Client: The target is the bacterial UPF0250 protein RSc0326: MTDANDTPATPPRESLIEYPSDFPIKVMGKMQDDFAETIVQLVQQFDPEFHTGRMEMRPSSGGNYLGLTVIVRATSREQLDALYRALTAHPMVKVVL

The starting design is an 82-residue minibinder: QYEYFIYPASSFGGSSEELSLQELLLRLERLVRFPKGVKVEYKKDGRIIYTYEKTGDKITFILEKDKNGRWVVTIIFEPLNQ

Co-folded model of the target and the binder:
């Protein structure tokens, strides 16, 4: 069993992404009233023009989890990496894809 | 009780190319990020199981083709059991 964030030497993820581009990110966590708003505000720190019209929300099959798909204007590897780090560090977030 | 999300594979990452299973697994491995303390196990049957070490909670990814031959990713959350 290996650490989910540690992978063998592989091509950098950024080599597969064009910049600028619209990049979909899925953010999943437990259902709670302020989850979506909290994630929106976090994303806006990295993509100030982001708004809820660029987000899809869906509950899990039993309603105990919320899955957000946020379409971020990715402008650089550094910006996208920083966003992923901020998302994974947030206590409400279970997994980011 | 298990809860899940189902997403088409085309909804992940920057590329929407039609992918083989191996390409999809590689793409997901590079995209997915967790809080610290999560371990991964790749099962022979194609399941990917993530275990949160602190709680024992699990998330499972299942990769399957739909009736149209397109990859679909099912993400299963096992119940939080404290």
């Amino acid at each position: 069993m290996t650490d989910a964030n540690d992978t063998p030497a592989t091509p950098p993820r950024e080599s597969l992404i064009e910049y600028p581009s619209d990049f979909p990110i899925k953010v999943m966590g437990k259902m709670q009233d302020d989850f979506a708003e909290t994630i929106v505000q976090l994303v806006q720190q990295f993509d100030p023009e982001f708004h809820t019209g660029r987000m899809e929300m869906r509950p899990s099959s039993g309603g105990n989890y919320l899955g957000l798909t946020v379409i971020v204007r990715a402008t650089s590897r550094e910006q996208l990496d920083a966003l992923y780090r901020a998302l994974t560090a947030h206590p409400m977030v279970k997994v980011v894809l | 009780q298990y809860e899940y999300f189902i997403y088409p594979a085309s909804s992940f990452g920057g590329s929407s190319e039609e992918l083989s299973l191996q390409e999809l697994l590689l793409r997901l491995e590079r995209l997915v990020r967790f809080p610290k303390g999560v371990k991964v196990e790749y099962k022979k049957d194609g399941r990917i199981i993530y275990t949160y070490e602190k709680t024992g909670d699990k998330i499972t990814f299942i990769l399957e083709k739909d009736k149209n031959g397109r990859w679909v990713v099912t993400i299963i959350f096992e119940p939080l059991n404290q």

How does it sit on the target?

Consultant: Nothing here is measured in an assay; all structures and binding effects are model predictions. The binder's first strand lies along target residues R58 to G67, with E3 hydrogen bonding into a loop and F5 nestled among target M28, R58 and Y65. Binder V32, I59 and F61 cover the target's last strand at V95 and L97, while binder D57 forms a salt bridge with target K94.

Client: In which direction does the replacement R30E shift affinity?

Consultant: Neither; predicted affinity is about unchanged, so the start remains the incumbent, our best design so far. On the binder's helix, arginine only grazes target T10, R13 and L16, and glutamate grazes E14 and L16. Such light contact probably leaves charge little to act on.

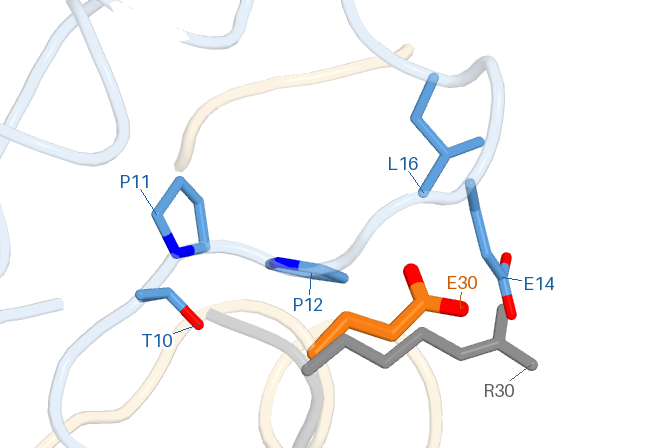
R30E near target T10, P11, P12, E14 and L16, with the old side chain gray, the new one orange and target residues blue. In every panel, a dashed line is a polar contact in that particular model; the text follows the consensus of the predictions, so the two can differ.

Client: True or false: Q1M with I75R weakens binding.

Consultant: True, predicted binding is far weaker, and this candidate cannot be placed reliably on the target. Binder Q1 has no lasting contact, but I75, on the fifth strand, rests against target M28. A charge at that hydrophobic spot is the likelier culprit, though the two replacements aren't separated.

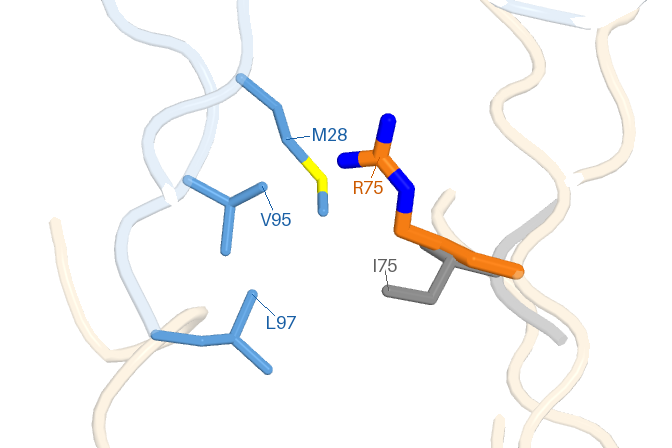
I75R laid onto the earlier design's pose, with target M28, V95 and L97.

Client: Which binds more tightly, P35N or the incumbent?

Consultant: P35N is predicted to, and becomes the incumbent. The loop proline leans on target K94, whereas asparagine just brushes target T88. The pose shifts: binder V32 and R33 lose contacts, while R27 gains packing against target F23 and hydrogen bonds to the P24 and L97 backbones. Removing proline's backbone constraint may let the helix settle differently.

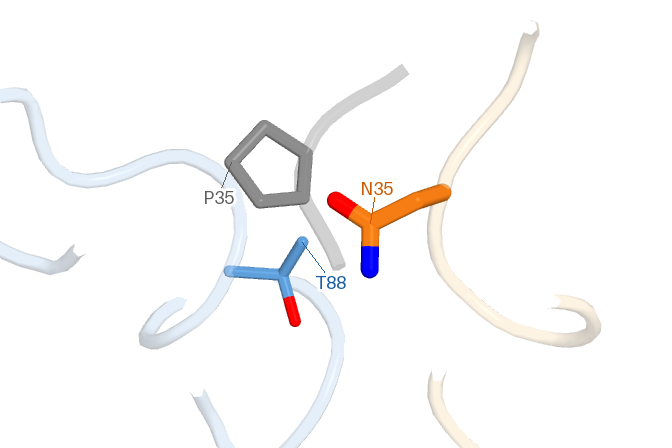
P35N near target T88, with the old binder laid onto the new pose.

Client: What does L26M do to affinity?

Consultant: Nothing meaningful in the prediction, so it isn't kept. This helix leucine skims target E14, and methionine reaches target R13. Binder L28 meanwhile loses target L97, which may offset any gain.

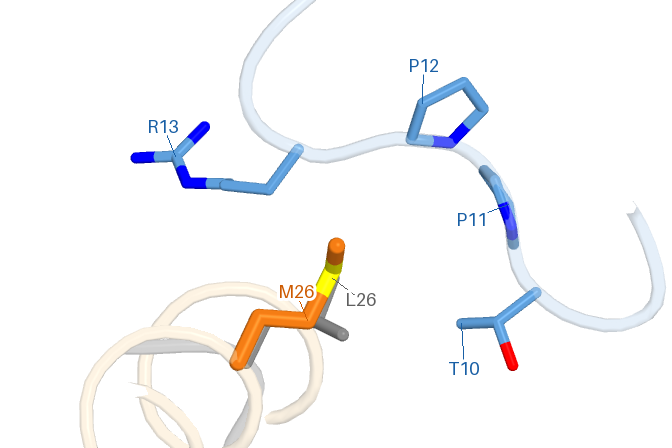
L26M with target T10, P11, P12 and R13.

Client: If we swap in L26S, does the binder hold on any differently?

Consultant: Not really; the expected hold is the same, and leucine stays. Serine also trades the faint touch on target E14 for contact with R13. With a small polar residue doing as well as a long greasy one, this position seems undemanding.

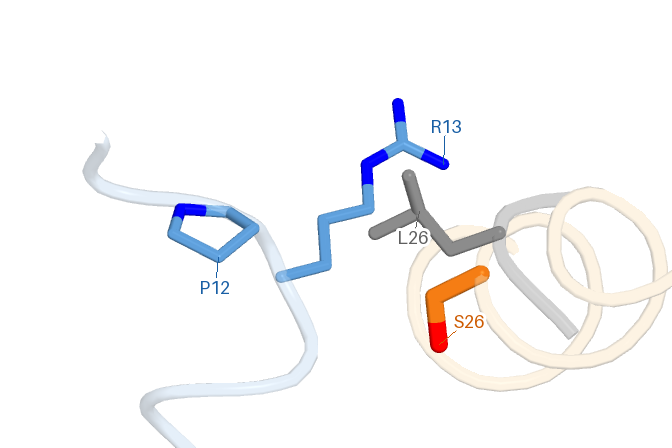
L26S with target P12 and R13.

Client: Which way do E23D and I59V together move affinity?

Consultant: Neither way, as modelled, so the incumbent stands. On the helix, aspartate turns a marginal contact with target R13 into a salt bridge; on the fourth strand, valine covers target V95 as isoleucine does. Binder F34 gains target T88, but binder R30 loses its hydrogen bond to target Y84, so the changes may cancel.

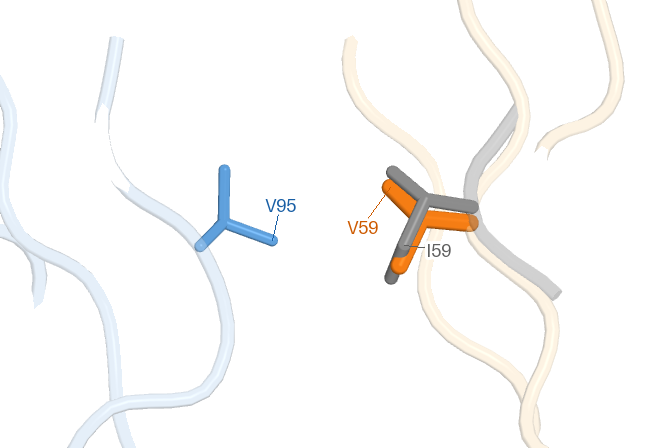
I59V with target V95.

Client: True or false: L26E plus F34Y makes a weaker binder.

Consultant: False; computed binding hardly shifts, and neither is kept. Both helix positions add contacts: glutamate forms a salt bridge with target R13, while tyrosine retains phenylalanine's packing against target D81, Y84 and R85, adds T88 and hydrogen bonds to D81. New polar bonds may only repay the cost of shedding water.

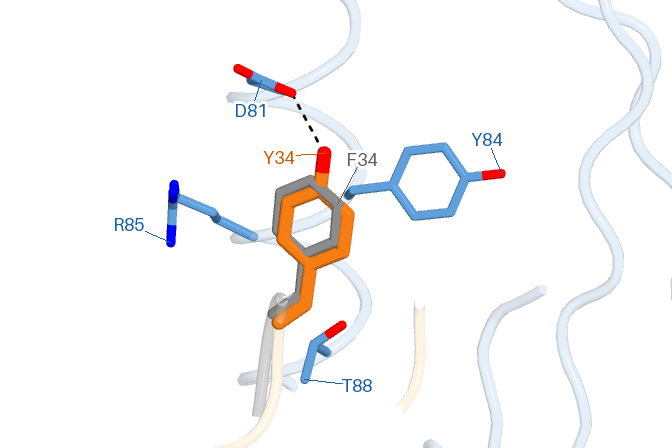
F34Y with target D81, Y84, R85 and T88.

Client: Compare the candidate carrying Y2Q and F61N with the incumbent. Which is tighter?

Consultant: The candidate, by prediction, so both replacements carry forward. Binder position 2 skims target S61 either way. On the fourth strand, asparagine gives up most of phenylalanine's contact with target L97. The pose moves, bringing binder R30 and F34 onto target I17 and binder E3 onto target S60, while binder F12 and R27 lose contacts. Removing the bulky ring may permit this, but neither replacement can take sole credit.

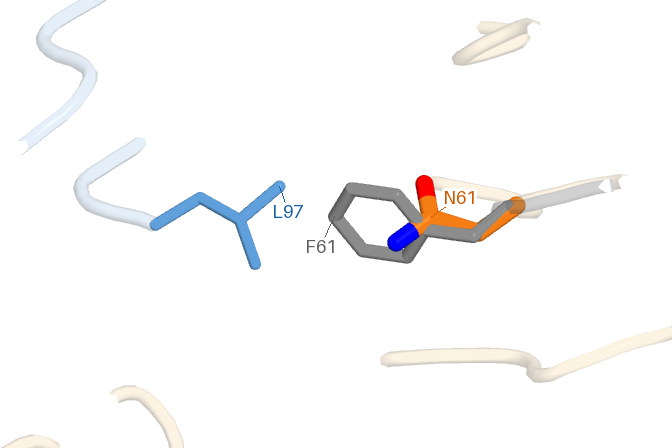
F61N near target L97, with the old binder laid onto the new pose.

Client: What do F5Q and L80N do to affinity?

Consultant: They lower it sharply in the model and are dropped. Binder F5 fills a broad site formed by target M28, R58 to S60 and Y65 to G67. Glutamine manages only contact with S60 and a hydrogen bond to the R58 backbone. Binder loop position 80 has no stable contact either way, so losing the ring is the probable cause.

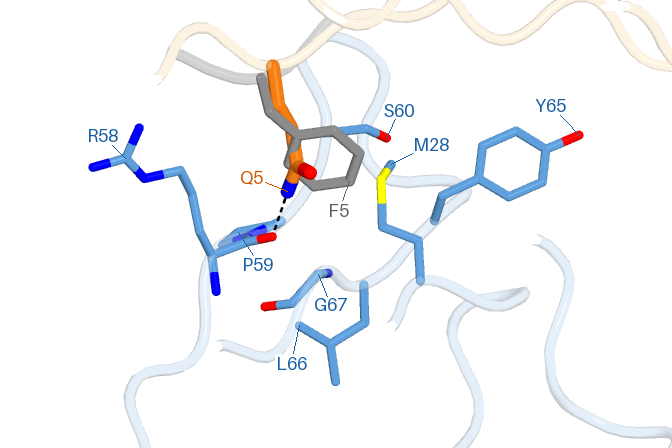
F5Q with target M28, R58, P59, S60, Y65, L66 and G67.

Client: With E23I swapped in, does the hold change?

Consultant: Yes, it is predicted to hold better, making this the incumbent. The helix glutamate has no persistent partner, and isoleucine only brushes target L16. However, the pose shifts: binder Q22 and L25 engage target R13, and binder F12 regains target L97, as binder R30 and F34 leave target I17. The benefit may come from that reseating more than from isoleucine's own contact.

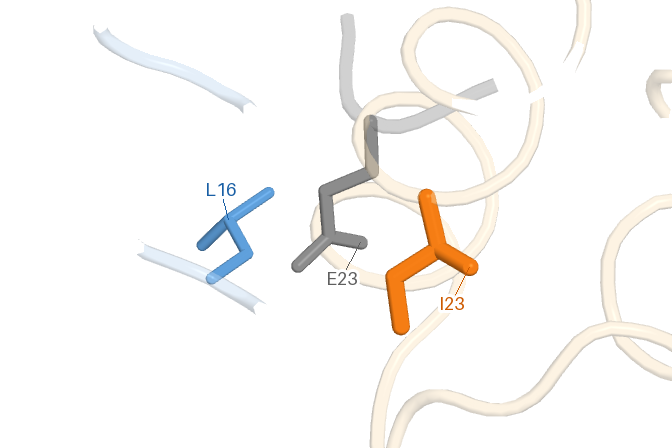
E23I near target L16, with the old binder laid onto the new pose.

Client: In which direction do I23F and F34R take affinity?

Consultant: Steeply downward, the model predicts, so the incumbent stays. Phenylalanine at 23 packs more fully, against target L16 and F23. Arginine at 34 keeps target Y84 and hydrogen bonds to T88 and the V96 backbone, but leaves D81 and R85; binder R30 and L31 lose packing too. Since tyrosine is tolerated at 34, that site may prefer a ring, though position 23 could share the blame.

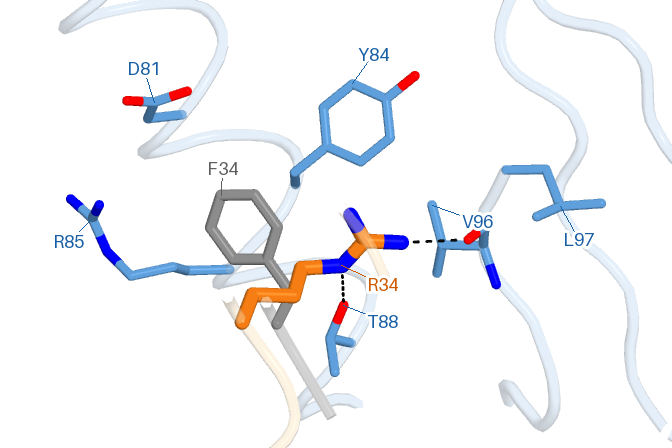
F34R with target D81, Y84, R85, T88, V96 and L97.

Client: True or false: I6Y with D57I weakens the binder's grip.

Consultant: False; the modelled grip is much the same, and neither is adopted. Tyrosine on the first strand loses a backbone hydrogen bond to target R58. Isoleucine on the fourth gives up aspartate's polar bonds to target Y65 and K94, yet lies against both and reaches K30. Packing may compensate for those bonds.

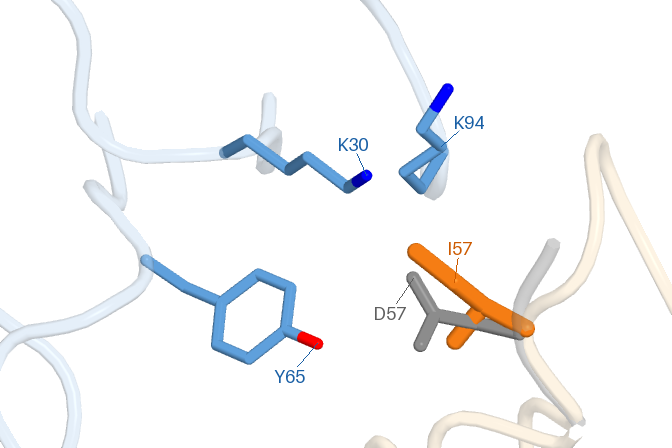
D57I with target K30, Y65 and K94.

Client: Which binds more tightly, the incumbent or Q22R with R27K?

Consultant: The incumbent is expected to. On the helix, arginine at 22 exchanges a hydrogen bond to target R13 for contact with L16. Lysine at 27 preserves arginine's contacts with target F23, P24 and L97. Farther off, binder R30 loses target L80, and binder K54 loses hydrogen bonds to the target backbone at T88 and V93, so the cost may be indirect.

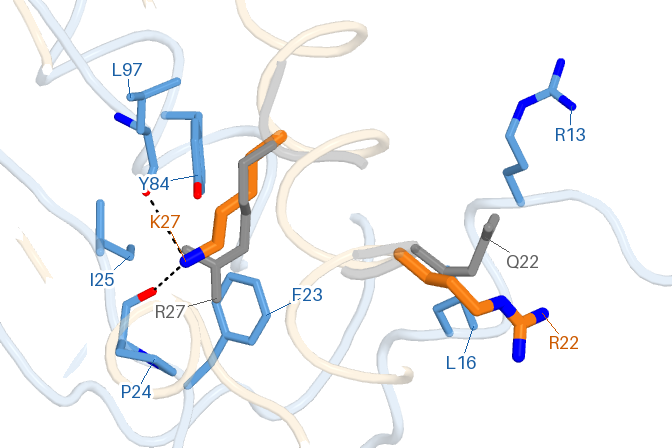
R27K and Q22R with target R13, L16, F23, P24, I25, Y84 and L97.

Client: What does pairing L25K with R27K do to affinity?

Consultant: It lowers predicted affinity, so neither is kept. Both helix positions retain their partners, but the same binder R30 and K54 contacts disappear. Lysine at 25 puts a positive charge against target R13, which could be unfavorable. R27K appears in both pairs, though neither isolates its effect.

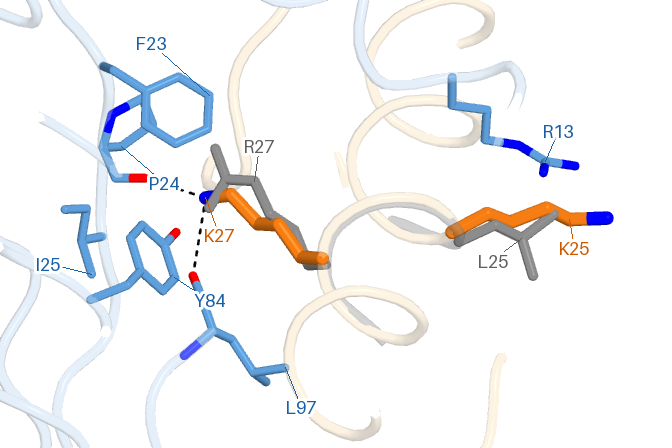
R27K and L25K with target R13, F23, P24, I25, Y84 and L97.

Client: If we swap in E3T and L31W, does the binder hold on differently?

Consultant: Yes, it loses much of its predicted hold, and the incumbent remains. Threonine keeps hydrogen bonds to target S60 and G62 but lacks glutamate's to G63 and N64. On the helix, tryptophan adds target V95 to leucine's contact with L97, and binder R30 and K54 again lose contacts. A thinner bonding network, tryptophan's bulk or both could be responsible.

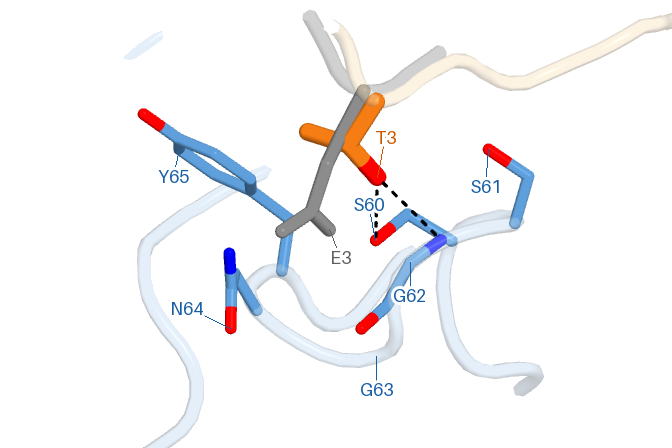
E3T with target S60, S61, G62, G63, N64 and Y65.

Client: Which way does I59E shift affinity?

Consultant: Downward, as computed, so isoleucine stays. It covers target K94 and V95, whereas glutamate keeps only V95 and forms no salt bridge with the lysine. Binder Y52 and K54 also lose hydrogen bonds to the target backbone. With valine tolerated earlier, this site appears to favor a hydrophobic side chain.

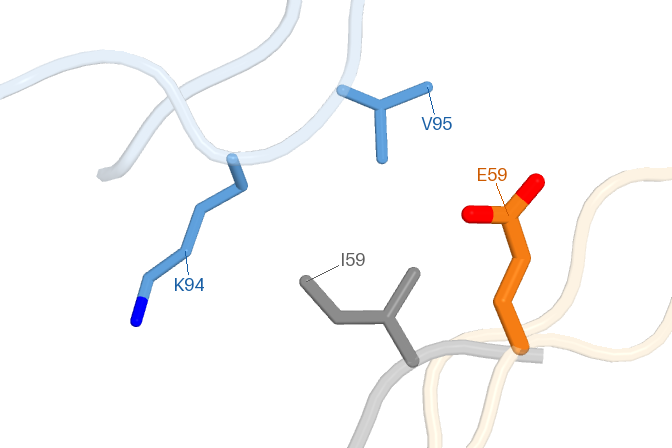
I59E with target K94 and V95.

Client: True or false: I23L plus K54V gives weaker binding.

Consultant: False; predicted binding is about level, so the incumbent is unchanged. Leucine settles more fully against target L16. Valine, on the third strand, still touches target K94 but cannot make lysine's hydrogen bonds to T88 and V93. Added packing, including binder I75 on target V95, may compensate, and those bonds look dispensable here.

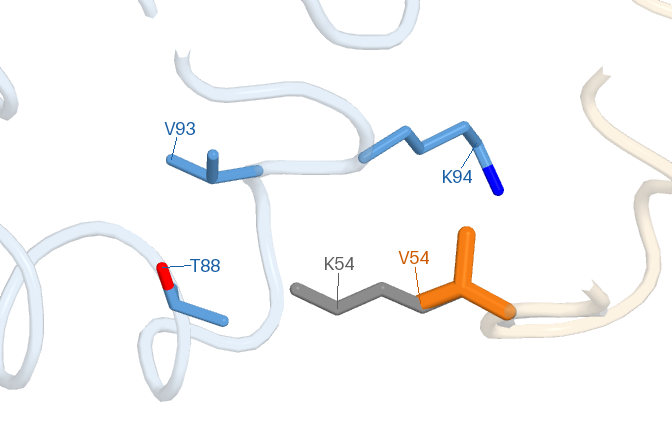
K54V with target T88, V93 and K94.

Client: Between the incumbent and E3D with T55N, which is tighter?

Consultant: Neither; they look equivalent in the model, and the incumbent stays. Aspartate hydrogen bonds to target S60, S61, G62 and N64, suggesting that a shorter carboxylate can also satisfy this loop. Asparagine, in a binder loop, keeps the backbone bond to target K94 and trades threonine's side-chain bond for one to the target's P91 backbone.

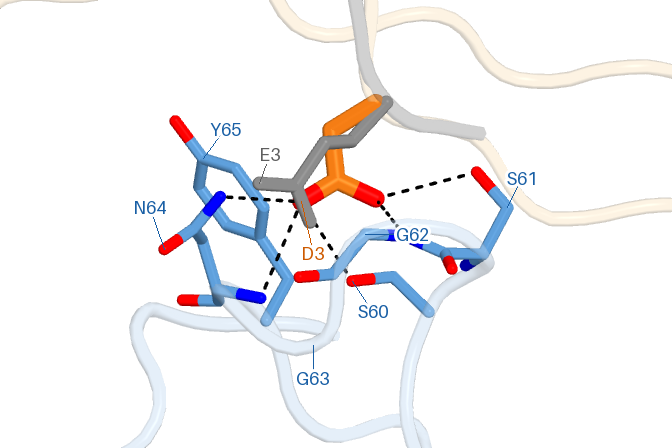
E3D with target S60, S61, G62, G63, N64 and Y65.

Client: What does L25R do to affinity?

Consultant: It is predicted to lower it, so leucine is retained. Both side chains lie against target R13, but arginine brings like charges together. Binder R30 moves from target L80 toward E14 and I17, and binder K54 loses its bonds to the target backbone. Repulsion is a plausible cause and also fits the L25K candidate.

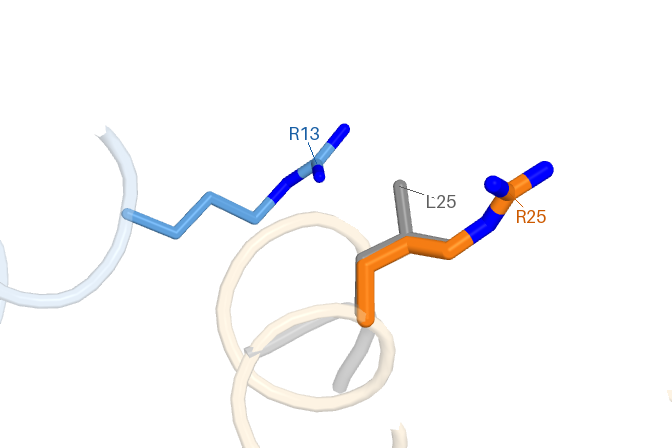
L25R with target R13.

Client: Which design is best overall?

Consultant: The one carrying Y2Q, E23I, P35N and F61N. It has a confidently modelled interface and is predicted to bind far better than the start: QQEYFIYPASSFGGSSEELSLQILLLRLERLVRFNKGVKVEYKKDGRIIYTYEKTGDKITNILEKDKNGRWVVTIIFEPLNQ

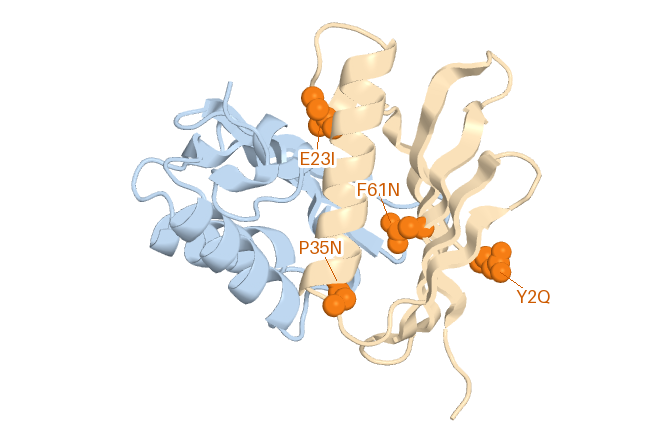
The final complex, with the target pale blue, the binder pale orange and side chains that differ from the start as orange spheres.

Client: What does this target want from a binder?

Consultant: The predictions favor a carboxylate at binder position 3 for the target's S60 to N64 loop, an aromatic ring at 5 beside target M28 and Y65, and another at 34 against target Y84. They favor hydrophobic residues at binder 59 and 75, facing target V95 and M28, and leucine at 25 beside target R13. Arginine is the safer choice at binder 27. Several of these preferences rest on paired replacements and remain inferences.

They also favor N35, I23 and the Q2 and N61 pair in the binder, which touch the target only lightly but accompany shifts in pose. Binder position 26 is tolerant, and extra salt bridges need not help. The changes to avoid are positive charge at 25, charge at 59 or 75, and loss of the rings at 5 and 34.